User: How does a nanobody grip a surface where charged side chains, many of them acidic, lie among greasy and aromatic ones? The target is a cupin domain-containing protein from Methanolobus.

Target sequence: MKALKNDLPKTMESKELITREAEWGDMHVGYETYKQDSEWEPLHKGLPDDLCQCPHWGYLLKGRMKVKYKDHEETVNAGEAYYMEPGHVPFMEAGTELVEFSPMKEYKETMEVINRNFDLIQAKK

Starting nanobody: QVQLVESGGGLVQAGGSLRLSCGASGTDIRFNDMGWYRQASGKQRELVASITLGGRTNYADSVKGRFTISRDNAKNTVYLQMNSLKPEDTAVYYCKASVVRGGAGFVYWGQGTQVTVSS

The two are predicted to dock like this:
Amino acid sequence: MKALKNDLPKTMESKELITREAEWGDMHVGYETYKQDSEWEPLHKGLPDDLCQCPHWGYLLKGRMKVKYKDHEETVNAGEAYYMEPGHVPFMEAGTELVEFSPMKEYKETMEVINRNFDLIQAKK
Amino acid sequence: QVQLVESGGGLVQAGGSLRLSCGASGTDIRFNDMGWYRQASGKQRELVASITLGGRTNYADSVKGRFTISRDNAKNTVYLQMNSLKPEDTAVYYCKASVVRGGAGFVYWGQGTQVTVSS
């Protein structure tokens, strides 16, 4: 199976980003367009080492992504394929566009913690 | 644009059952945390039941064993099966979707559906 960007259904559209997502086999497929800088770090609390353990494979179509690991950092530029190893926190610059593949099981486990952290932050407001 | 539309509310006698539906558009519930909340007149809105994108459920103590949250990803719809209804369950019931994307959180609410349980 295959898709152009616009064949993937939108799952989010906002001032910050557009996401298009599908589940293909046991993989989460995400096509992400960042209109603003992303900031994931506060939402990782409670993950092992407060880092995302879900591996990602992808290709950066436009822009730049920085990936922070426990003891080093990596920059991915447009035109590069990437493997984002477990134990990371990503940062996407505004203008970044990418396609990313992640094992669905690990994706769900990570997002459950991240969503819970967001809900806790909203409840304190 | 994400929209949530509740249906299935109405008037029912105590001990009866209702099934609420929440149809979603503009998103895929497969990738969202979904929930049902209710608000009785003069009270604050409270969680009734939730289901995570991984399928883990949570229930308010007052509804455990009587209510069941479920979802049908193919229909992009979340359900609340309400059994053994009590007058205390009378409220407006709201569907909620929540998701974190790009480090930002997004929350969507439906317009609500009235459930009235007569004694």

Model: It has to cover nonpolar patches while finding partners for the charges it buries. All structures and outcomes here are computed, not measured. Numbering runs sequentially along each chain, without an antibody scheme, and each candidate is compared with the parent sequence, the best design so far.

User: Is replacing the binder's phenylalanine 31 to serine, valine 100 to tyrosine and glycine 102 to glutamate a predicted upgrade?

Model: No, a large downgrade, with no reliable pose. In the parent, CDR1's Phe31 rests against target residues including His28 and Met104, while CDR3's Val100 meets target Trp40, Ile114 and Phe118. Either nonpolar contact may suffer, but the replacements cannot be judged separately.

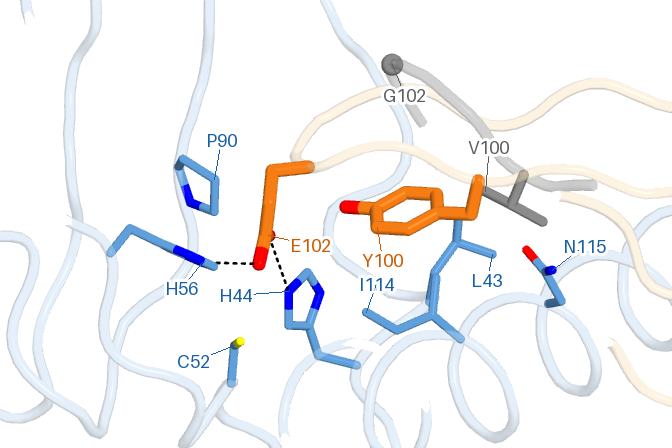
Valine 100 to tyrosine and glycine 102 to glutamate near target Leu43, Ile114 and Asn115, with old side chains gray, new ones orange and target residues blue. Throughout, dashed lines are the polar contacts of just the one model drawn; the text counts only contacts that most of the models share.

User: Is serine 98 to threonine, in CDR3, predicted to be enhancing, neutral or detrimental?

Model: Enhancing. Ser98 only grazes target Asp119, whereas Thr98 packs against target Phe118. The added methyl group plausibly suits that aromatic ring. This candidate becomes the parent sequence.

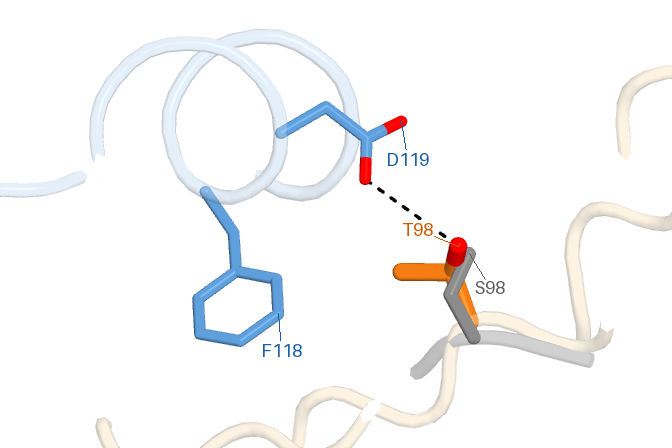
Serine 98 to threonine beside target Phe118 and Asp119.

User: What does lysine 96 to glutamate do to predicted affinity?

Model: Lowers it sharply, and no dependable pose emerges. Lys96, at the base of CDR3, forms a salt bridge with target Asp119. Reversing its charge probably turns attraction into repulsion.

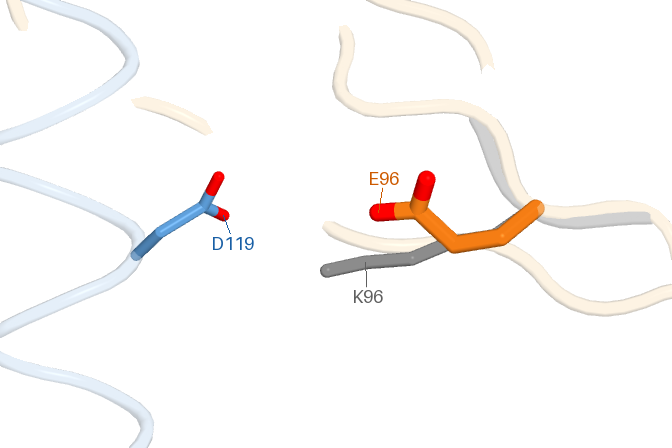
Lysine 96 to glutamate near target Asp119, overlaid on the parent's pose.

User: Should aspartate 33 to alanine, threonine 52 to histidine and lysine 96 to serine together be considered a predicted downgrade?

Model: Yes, a large one. CDR1's Asp33 loses its hydrogen bond to target Asn115, CDR2's Thr52 loses its bond to target Glu112, and the salt bridge to target Asp119 disappears. Ala33 and His52 still touch this helix, so contact alone seems a poor substitute for polar pairing.

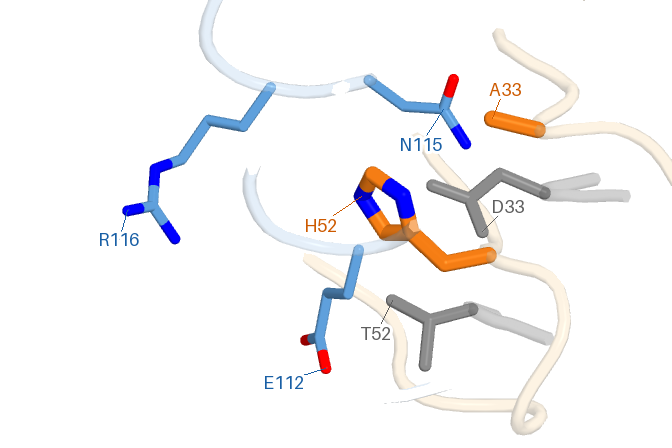
Threonine 52 to histidine and aspartate 33 to alanine beside target Glu112 and Asn115.

User: Are valine 99 to methionine, glycine 102 to glutamate and alanine 104 to proline, all in CDR3, an upgrade in the model?

Model: No, a large downgrade. Met99 keeps the contact with target Met12, and Pro104 adds target Leu17 to the existing Glu16 contact. Glu102 hydrogen-bonds to target Trp40 but sits near target Glu32 and Glu100. Repulsion is a plausible cause, though nothing isolates it.

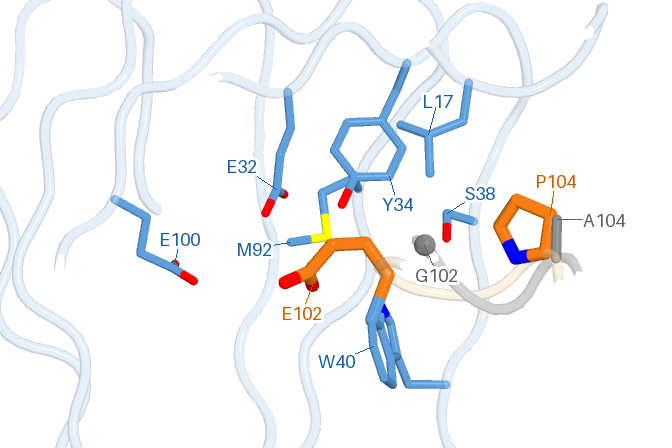
Glycine 102 to glutamate and alanine 104 to proline near target Leu17, Glu32, Trp40 and Glu100.

User: How would you classify the predicted effect of glycine 26 to isoleucine, aspartate 28 to arginine and threonine 52 to isoleucine?

Model: Strongly detrimental, with no trustworthy pose. CDR1's Gly26 and Asp28 only skim the target around Thr11. Isoleucine cannot supply Thr52's side-chain hydrogen bond to target Glu112, which may contribute, but the cause is unresolved.

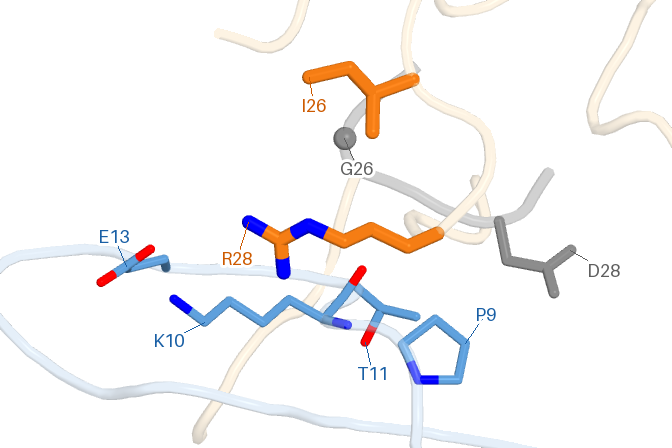
Glycine 26 to isoleucine and aspartate 28 to arginine near target Lys10 and Thr11, overlaid on the parent's pose.

User: What does aspartate 33 to glycine do to computed affinity?

Model: Lowers it greatly. Gly33 hardly reaches target Asn115, so the hydrogen bond goes, and the binder's Leu53 loses packing against target Tyr107 and Glu112. Asp33 seems to help seat the binder against this helix.

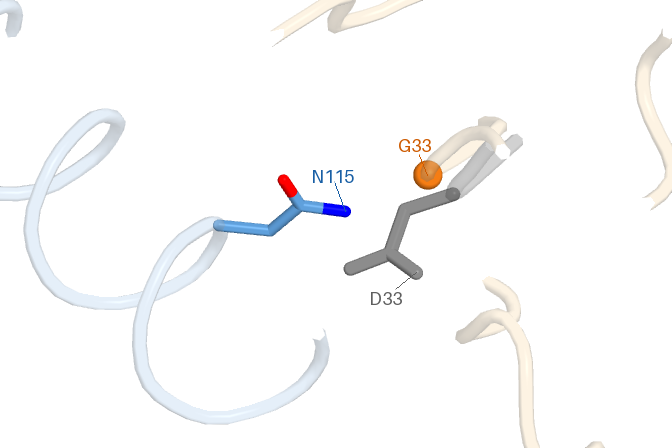
Aspartate 33 to glycine beside target Asn115.

User: Do glycine 26 to aspartate, threonine 27 to aspartate and phenylalanine 106 to proline make a predicted downgrade?

Model: Yes, a large one, leaving the pose uncertain. In the parent, CDR1's Thr27 hydrogen-bonds to the backbone of target Thr11, and CDR3's Phe106 covers target Met12 and Ser14. Aspartate lacks threonine's hydroxyl donor and proline lacks the aromatic face, so either could matter.

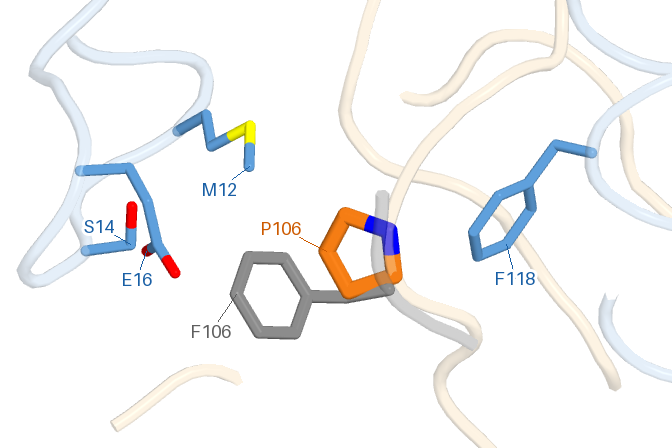
Phenylalanine 106 to proline near target Met12, Ser14 and Glu16, overlaid on the parent's pose.

User: Are aspartate 33 to asparagine, glycine 54 to phenylalanine and threonine 98 to leucine a predicted upgrade?

Model: No, a large downgrade, without a convincing pose. The candidate neutralizes the partner of target Asn115, puts a ring in CDR2 near target Lys108 and Glu112, and enlarges the side chain facing target Phe118. Their individual effects are unknown.

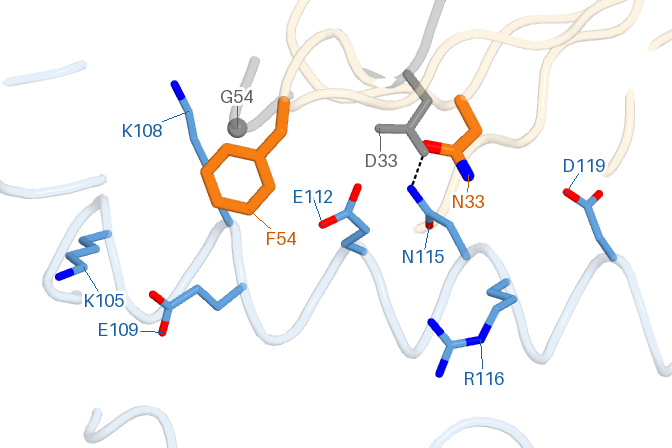
Glycine 54 to phenylalanine and aspartate 33 to asparagine near target Lys108, Glu112 and Asn115.

User: Is alanine 104 to isoleucine enhancing, neutral or detrimental in the model?

Model: Enhancing. Ala104 packs only against target Glu16, while Ile104 also reaches target Gln36 and Glu39. Even polar residues have carbon stems that a branched side chain can cover. The binder's Gly102 also gains a backbone hydrogen bond with target Glu39. This becomes the parent sequence.

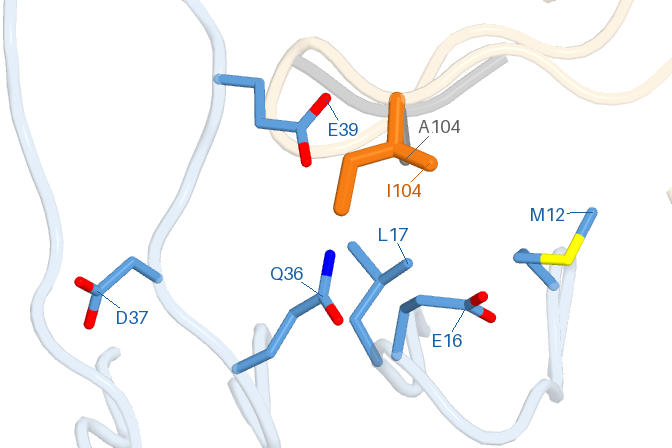
Alanine 104 to isoleucine among target Glu16, Gln36 and Glu39.

User: What does arginine 101 to histidine, in CDR3, do to predicted affinity?

Model: Lowers it. Arg101 lies along target Met12, Leu17 and Thr19 and forms a salt bridge with target Glu21. His101 loses Leu17 and offers Glu21 only a hydrogen bond. Both reach and positive charge appear useful here.

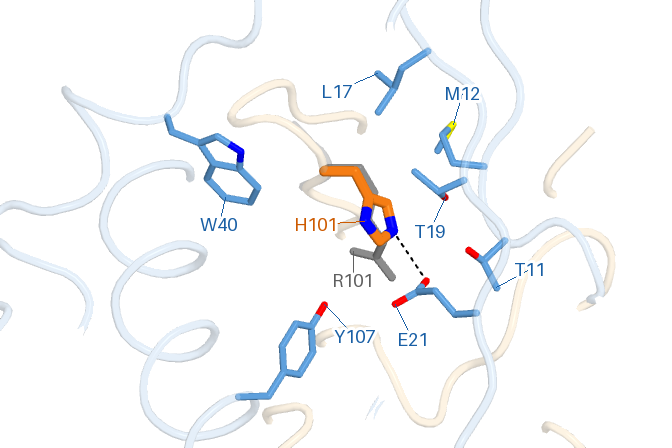
Arginine 101 to histidine near target Met12, Leu17, Thr19 and Glu21.

User: Should aspartate 28 to threonine count as a predicted downgrade?

Model: Yes, a large one, even though Thr28 gains a hydrogen bond to the backbone of target Lys10. The binder's Arg30 loses packing against target Glu23 and comes near the like-charged target Lys108. Asp28 may help position CDR1, since its own faint contact explains little.

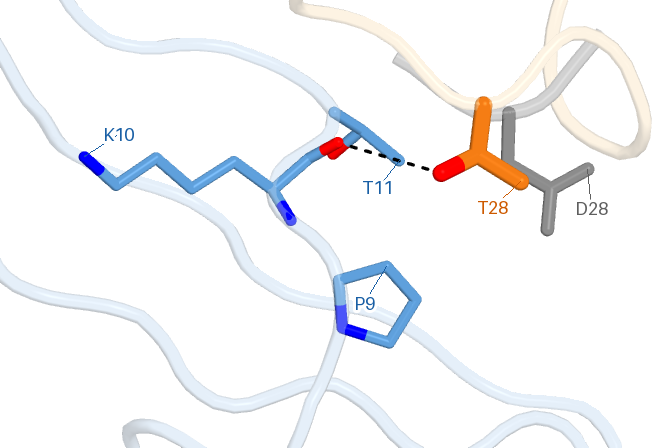
Aspartate 28 to threonine beside target Lys10 and Thr11.

User: Is phenylalanine 106 to alanine a predicted upgrade?

Model: No, a large downgrade. In this parent the ring spans target Met12, Ser14, Glu16 and Leu17. Ala106 leaves them all, and the binder's Arg101, Ile104 and Val107 lose contacts too. The ring probably both covers the target and braces CDR3.

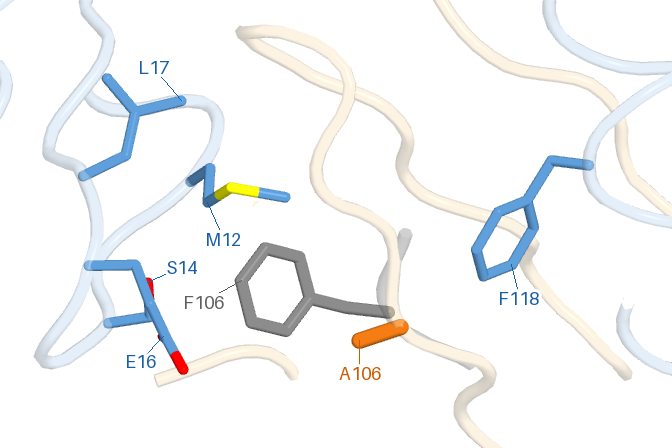
Phenylalanine 106 to alanine near target Met12, Ser14, Glu16 and Leu17.

User: How would you classify the computed effect of valine 100 to glycine?

Model: Strongly detrimental. Val100 packs against target Ile114, Asn115 and Phe118, whereas Gly100 makes just a backbone hydrogen bond to Asn115. The binder's Thr98 also slips off target Phe118. A polar bond apparently cannot replace this nonpolar cover.

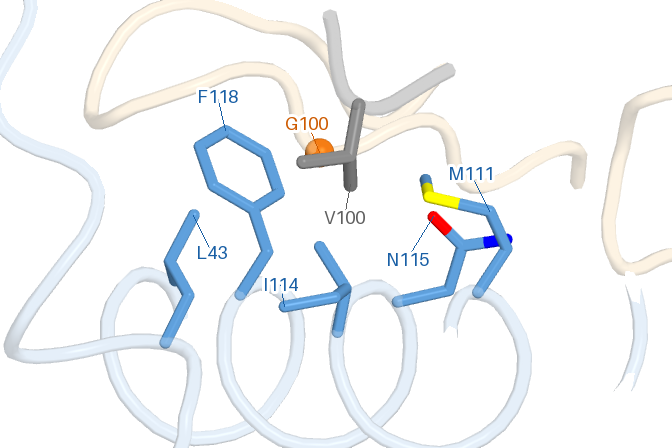
Valine 100 to glycine beside target Ile114, Asn115 and Phe118.

User: What does phenylalanine 31 to histidine do to expected affinity?

Model: Lowers it sharply. His31 abandons the patch formed by target Glu21, Ala22, Glu23, His28 and Met104, and its backbone bonds to target Asn115 instead. The binder's Thr27 also loses target Thr11. A smaller, more polar ring seems unable to hold CDR1 in place.

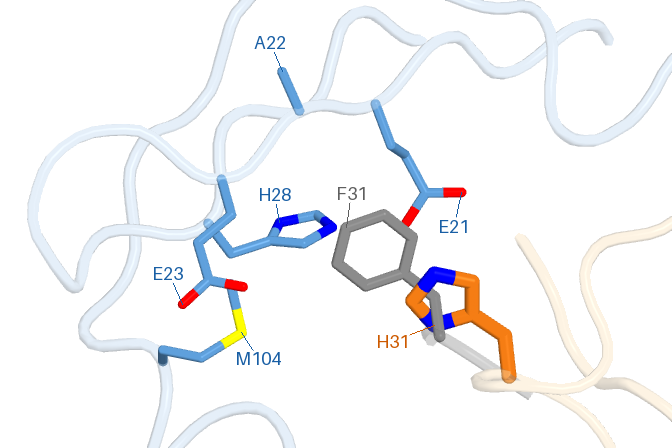
Phenylalanine 31 to histidine near target Glu21, Ala22, Glu23, His28 and Met104.

User: Should glycine 54 to leucine, glycine 55 to aspartate and glycine 103 to leucine be considered a predicted downgrade?

Model: No, an upgrade, and the new parent sequence. All three glycines only brush the target. In CDR2, Leu54 now packs along target Lys108, Glu109 and Glu112, while Asp55 makes no lasting contact. In CDR3, Leu103 packs against target Glu39 and Leu43, and its backbone bonds to target Ser38 and Glu39. The binder's Arg101 adds a salt bridge to target Glu32. Filling gaps probably helps, but no single replacement can take the credit.

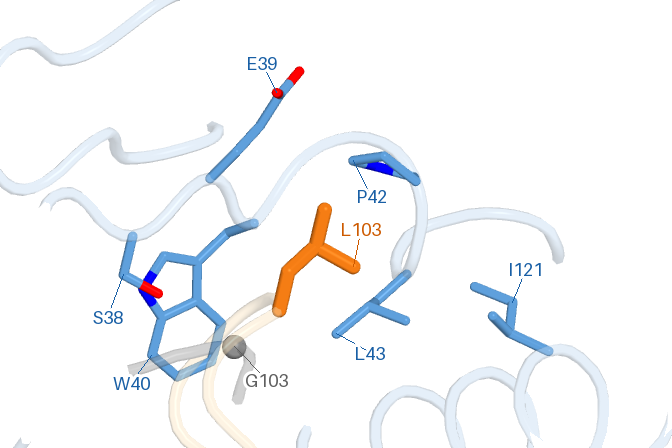
Glycine 103 to leucine near target Ser38, Glu39 and Leu43.

User: Is glycine 26 to aspartate, on its own, a predicted upgrade?

Model: No, more of a sidegrade, so the parent sequence stays. Like glycine, Asp26 only skims target Lys10, Thr11 and Met12. This suggests that the earlier candidate containing it suffered from its changes at 27 or 106, although the parent differs.

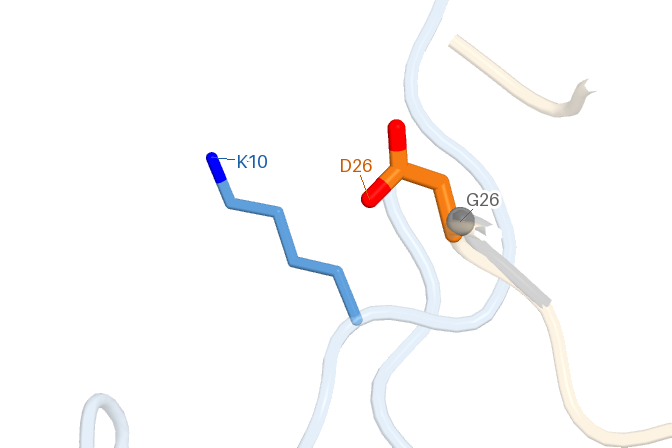
Glycine 26 to aspartate beside target Lys10.

User: Is glycine 105 to valine, in CDR3, predicted to be enhancing, neutral or detrimental?

Model: Strongly detrimental. Val105 packs against target Phe118, which glycine hardly touches, but the binder loses Lys96's salt bridge to target Asp119 and Leu103's bond to target Ser38. The loop may need glycine's small size or backbone freedom.

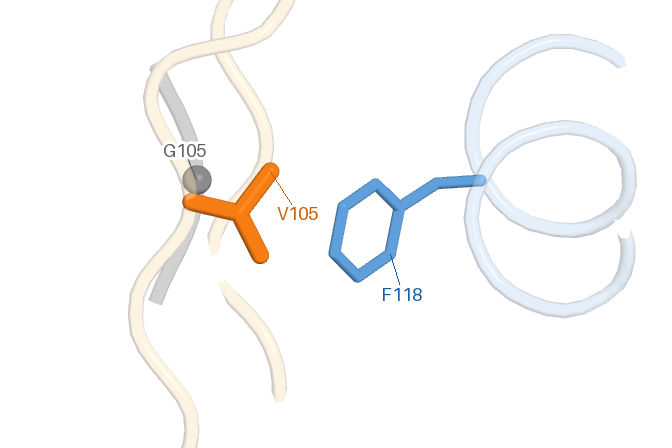
Glycine 105 to valine beside target Phe118.

User: Which design comes out best?

Model: The one carrying Leu54, Asp55, Thr98, Leu103 and Ile104. It is predicted to be far better than the start, with a confidently modelled interface.

Final sequence: QVQLVESGGGLVQAGGSLRLSCGASGTDIRFNDMGWYRQASGKQRELVASITLLDRTNYADSVKGRFTISRDNAKNTVYLQMNSLKPEDTAVYYCKATVVRGLIGFVYWGQGTQVTVSS

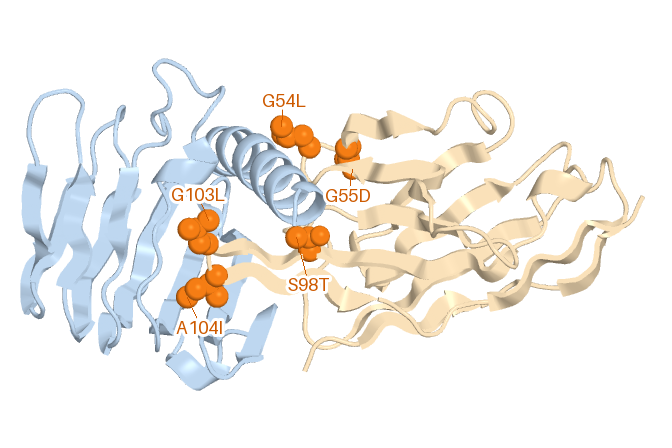
The final complex, target pale blue and binder pale orange, with side chains that differ from the start as orange spheres.

User: What does this target want from a binder?

Model: The predictions favor nonpolar cover held in place by specific polar pairs. On the binder, that means phenylalanine at 31 against target His28 and Met104, phenylalanine at 106 over target Met12, and compact branched residues, Thr98 and Val100, against target Phe118. Larger aliphatic side chains suit position 104 and, on joint evidence only, 54 and 103.

They also favor binder Lys96 facing target Asp119, Arg101 facing target Glu21 and Glu32, and Asp33 bonded to target Asn115. Binder Thr52 and Arg56 pair with target Glu112, and Thr27 with target Thr11, though none of these is tested alone.

The predictions argue against shrinking the nonpolar anchors, reversing the charge at binder position 96 and, less certainly, placing an acid at 102. They favor keeping the binder's Asp28 and Gly105, where replacements gain a local contact but cost others across the interface.